# Fitting a minibinder to a DinB superfamily protein

How can a small helical protein cover a surface where histidines, charges of both signs and greasy side chains sit close together? Burying a nonpolar patch generally helps, but each polar group covered along with it needs a partner to replace the water it loses. That was the problem for a 94-residue minibinder against a DinB superfamily protein from Bacteroidota. All structures and binding effects here were computed, and none were measured.

Target sequence: MLSSILASFYERDIRKLIEEINLFKNEENLWKTHGSLKNSSGNLALHIIGGTNYLFGTVLAQTGYVRDRDQEFIRKGVPRKDLVTQLEELIPIINKTVKDLTPDQLEADYPLVFDGAKRSKSYLFVQLLTHLNYHLGQVNYLRRVLE

Starting binder: SRLSDPELRREVARAILELFETFEDFVDIEEYVDPEVLRRVRSLARKVLRGEGVSEEELEEARRIAREFAEELLKRGRGVNPAAVYRILRRLEQ

In the starting model, the binder met the target mainly through helix 1, the following loop and helix 2. Each step modified the best design so far.

## Step 1: E to Y at position 31

The binder's E31, in the loop after helix 1, hydrogen bonded to target Y134 and Q138 and lay against Y134. Tyrosine was predicted to impair binding severely, and E31 stayed. The variant had no reliable docked arrangement. A bulky ring probably could not reproduce the carboxylate's hydrogen bonds.

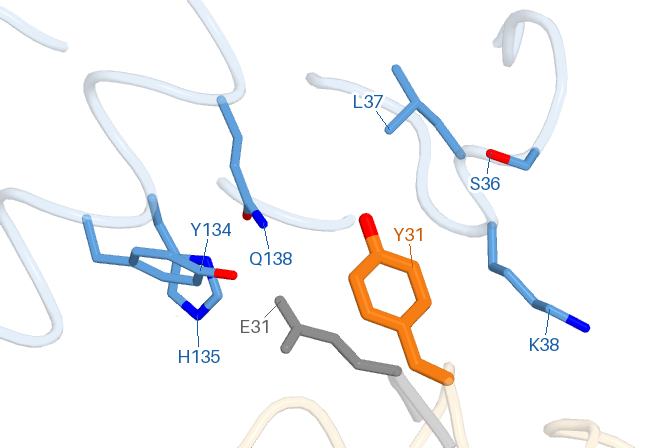
E to Y at position 31 near target Y134, H135 and Q138, with the old side chain gray, the new one orange and target residues blue. Dashes in these pictures mark polar contacts in a single prediction; a bond that most other predictions lack is treated as absent in the text.

## Step 2: E to F at position 30

Next door in the binder's loop, E30 formed a salt bridge with target R69 and rested on F73. The calculation disfavored phenylalanine, so it was dropped. Pairing aromatic rings might sound attractive, but the binder could not be placed with confidence, perhaps because the ring lacked room.

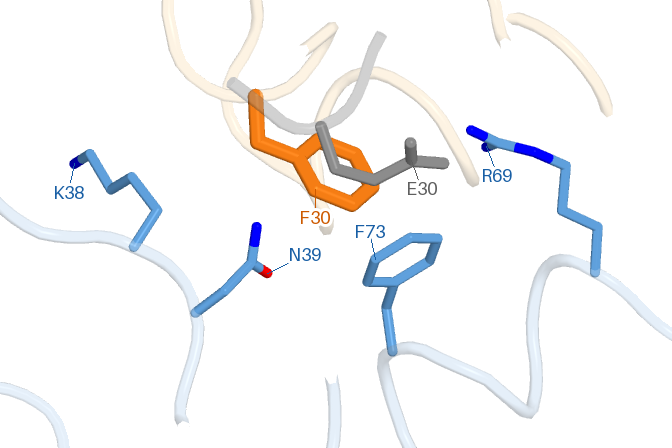
E to F at position 30, with target K38, N39, R69 and F73.

## Step 3: E to R at position 30

This change reversed the charge of the same glutamate, the partner of target R69 and F73. It was computed to be highly unfavorable and was discarded. No trustworthy pose emerged, though a long positive side chain beside R69 would plausibly suffer both repulsion and crowding.

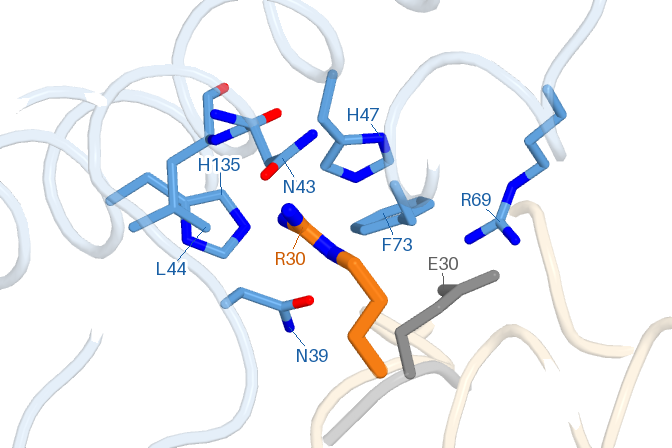
E to R at position 30, overlaid on the earlier design's pose, with target residues including H47, R69 and F73.

## Step 4: E to S at position 30

Serine shortened that side chain and removed the charge that paired with target R69. The change was predicted to improve binding, giving a new best design so far.

S30 only grazed target N39, but its neighbors rearranged. Binder E21 reached R69, while E24 gained a salt bridge to R67 and moved its backbone hydrogen bond from R69 to H47. Binder D25 lost contact with F114, and D28 lost its hydrogen bond to H131. Taken with the phenylalanine and arginine results, this suggested that small size mattered more here than the salt bridge.

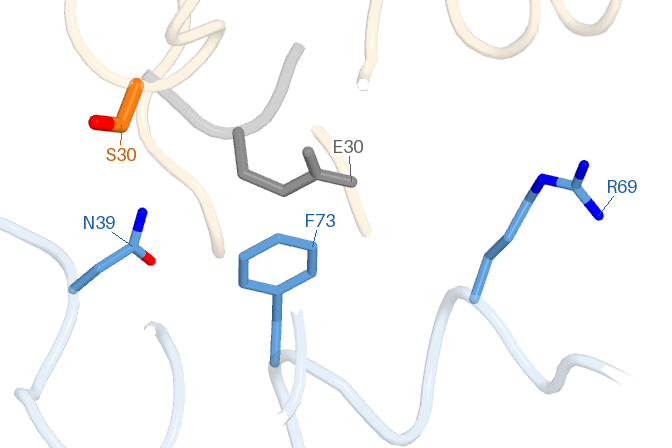
E to S at position 30, with target N39, R69 and F73.

## Step 5: D to F at position 28

The binder's loop residue D28 now sat against target Y134 and H135 and hydrogen bonded to Q138. Phenylalanine was predicted to destabilize the complex greatly and was rejected. The model gave no dependable pose. This polar corner likely needed a compact hydrogen bond acceptor.

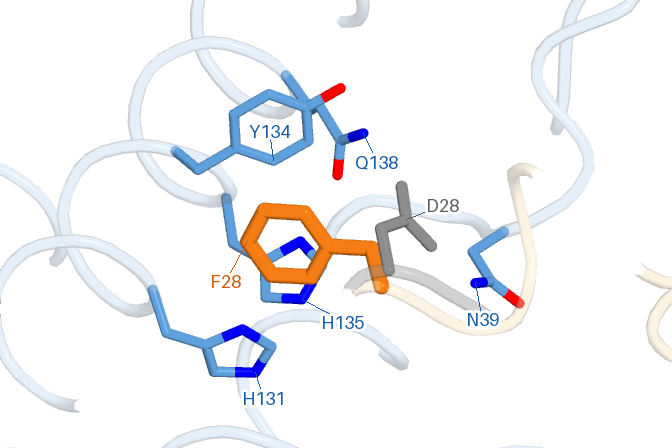
D to F at position 28, overlaid on the earlier design's pose, with target N39, H131, Y134, H135 and Q138.

## Step 6: V to I at position 80

V80, in a later binder loop, had no lasting contact with the target. Predicted binding was essentially unchanged, and valine stayed. Isoleucine made no lasting contact either, which may explain the indifference, although binder R42 lost its packing against target R69.

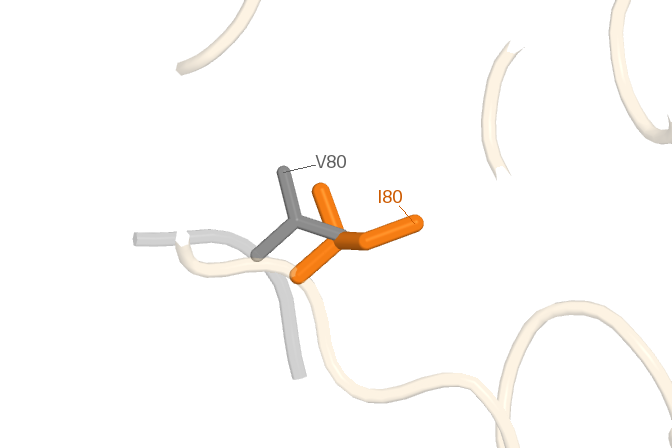
V to I at position 80, with no target residue near enough to draw.

## Step 7: V to N at position 27

The binder's V27, just past helix 1, merely brushed target H131. Asparagine was strongly disfavored by the calculation and was not kept. No convincing pose remained. So faint a contact hardly explains the result; valine may instead have supported the loop's shape.

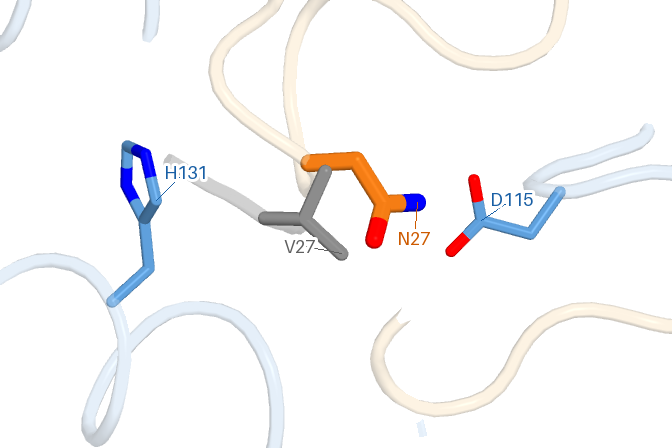
V to N at position 27, with target D115 and H131.

## Step 8: E to R at position 24

On binder helix 1, E24 formed salt bridges with target R67 and R69, packed against R69 and hydrogen bonded to H47 through its backbone. The change was predicted to diminish binding sharply, so E24 remained. The variant's placement was uncertain, but putting a positive charge among arginines was the likely trouble.

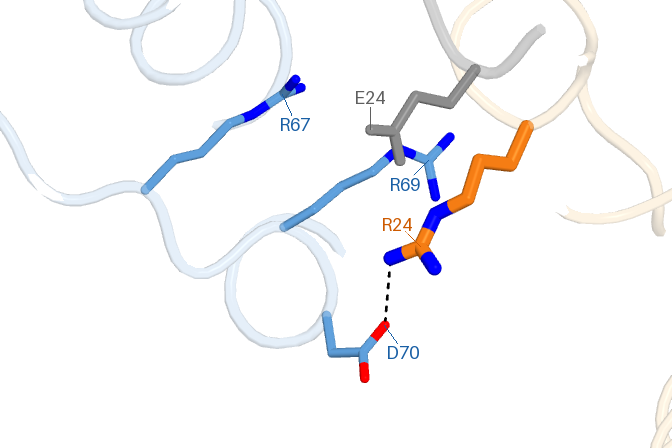
E to R at position 24, with target R67, R69 and D70.

## Step 9: R to V at position 39

R39, on binder helix 2, leaned on target I74. Valine was predicted to boost binding substantially and was carried forward. It packed against both D70 and I74, while binder R42 lost its packing on R69. A short, branched hydrocarbon probably covered I74 without the cost of confining a long, charged side chain.

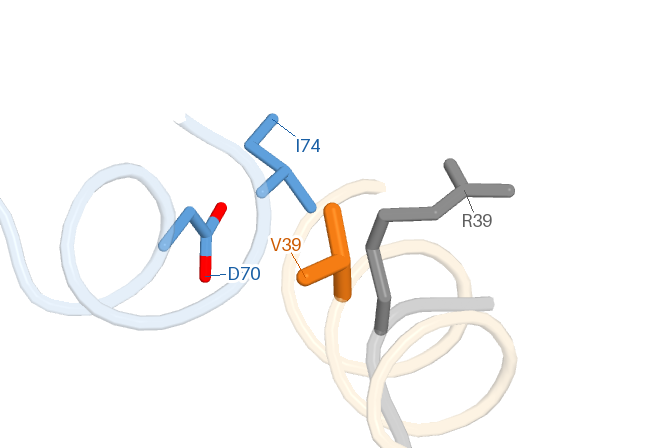
R to V at position 39, with target D70 and I74.

## Step 10: E to D at position 24 and F to Y at position 26

On binder helix 1, E24 engaged target H47, R67 and R69, and F26 nestled against F114, L124 and Q127. Together the changes were computed to be very unfavorable, and neither was kept.

The pose shifted. D24 held R69 but lost H47 and R67, while Y26 retained F114 and Q127 and traded L124 for D115. Shorter reach at 24 or a hydroxyl in a greasy patch could have been responsible, but the pair could not be separated.

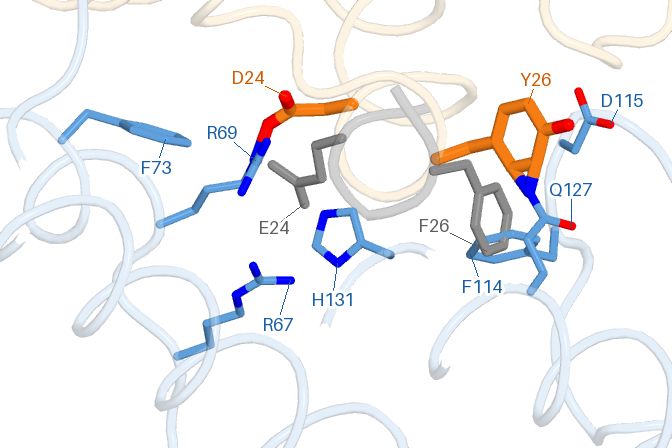
E to D at position 24 and F to Y at position 26, with target residues including R67, R69, F114 and Q127.

## Step 11: E to N at position 21 and F to Y at position 23

Also on helix 1, binder E21 rested on target R69, while F23 by now had no consistent target contact. The pair was predicted to stabilize the complex, and both joined the best design so far.

N21 still touched R69, and Y23 packed against and hydrogen bonded to target D115. Binder E24 gained packing on H47 but lost its R67 salt bridge. Like charges also approached, with binder E24 near target E72 and binder R42 near target R69. A hydroxyl donating to a carboxylate was a plausible benefit, although neither change was tested alone.

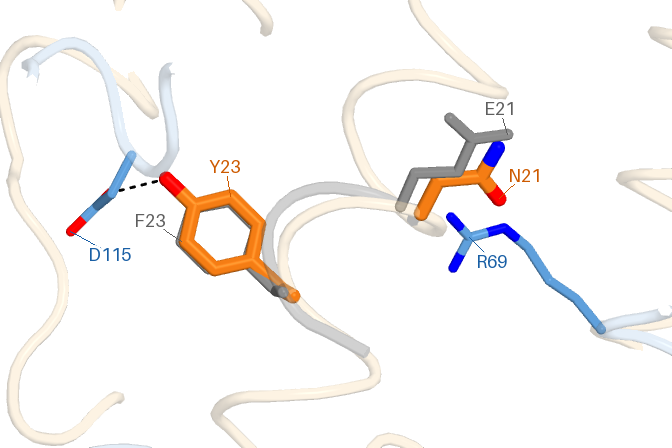
E to N at position 21 and F to Y at position 23, with target R69 and D115.

## Step 12: T to K at position 22

T22, on binder helix 1, lightly touched target F114 and D115. Lysine was predicted to impair binding heavily, so threonine stayed. K22 packed on D115 without forming a salt bridge. Binder D25 gained a backbone hydrogen bond to H131, but E24 and R42 lost packing on H47 and R69, respectively. The longer side chain may have disturbed how the helix sat.

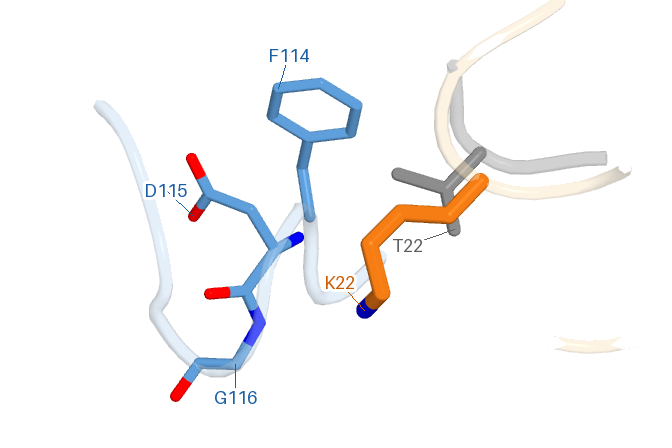
T to K at position 22, with target F114, D115 and G116.

## Step 13: D to R at position 25

Binder D25, on helix 1, lay against target L55 and formed salt bridges with R67 and R69. The calculation strongly disfavored arginine, and it was set aside. R25 reached F114 and L128 but brought its positive charge near R69. Binder E24 regained R67 while losing H47. Swapping attraction for repulsion probably outweighed the new packing.

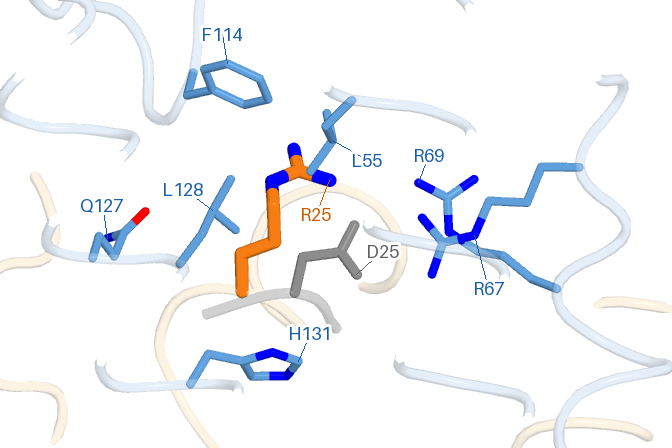
D to R at position 25, with target residues including L55, R67, R69, F114 and L128.

## Step 14: D to V at position 25 and R to L at position 46

Binder D25 paired with target R67 and R69, while R46, on helix 2, paired with target D70. Replacing both was predicted to destabilize the complex markedly, and both originals stayed.

V25 packed on L128 and made a backbone hydrogen bond to Q127, whereas L46 had no persistent contact. Binder F26 also lost L124. The missing salt bridges were a likely cause, consistent with step 13, but neither change could be blamed alone.

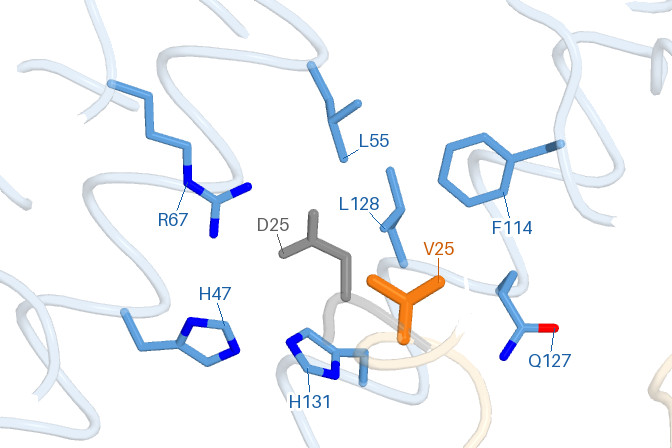
D to V at position 25, with target residues including L55, R67, Q127 and L128.

## Step 15: S to K at position 43

S43, on binder helix 2, only skimmed target D70. Lysine was computed to be roughly neutral and was not adopted. It grazed D70 and I74 without forming a salt bridge, presumably leaving its charge in solvent.

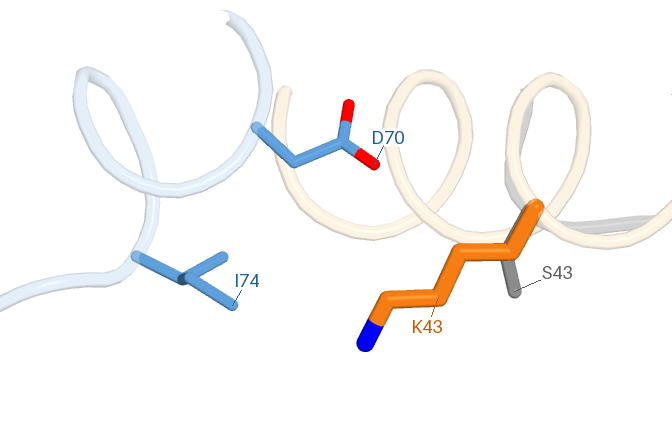
S to K at position 43, with target D70 and I74.

## What the predictions favor

The best design overall came from step 11 and combined N21, Y23, S30 and V39. Its interface was modelled with confidence, and it was predicted to bind far better than the start.

Final binder: SRLSDPELRREVARAILELFNTYEDFVDISEYVDPEVLVRVRSLARKVLRGEGVSEEELEEARRIAREFAEELLKRGRGVNPAAVYRILRRLEQ

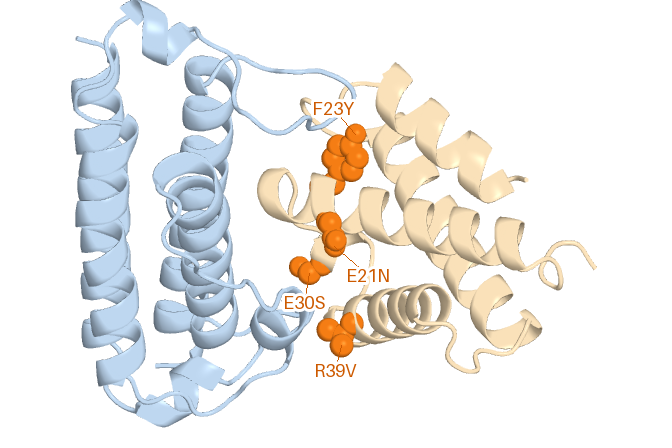
The final complex, with the target pale blue, the binder pale orange and side chains that differ from the start as orange spheres.

The predictions favored acids at binder positions 24 and 25, facing the target's R67 and R69 patch, and retained D28 and E31 beside target Y134, H135 and Q138. Nonpolar packing came from binder F26 against F114, L124 and L128, from L38 against F73, and from compact V39 against I74. Binder Y23 and N81 hydrogen bonded to target D115, while R42 and R46 paired with target D70, though their individual contributions were not isolated.

Position 30 did best with a small, neutral side chain, and position 27 with its original valine. The changes to avoid, by these calculations, were positive charges at 22, 24, 25 or 30 and aromatic rings at 28, 30 or 31.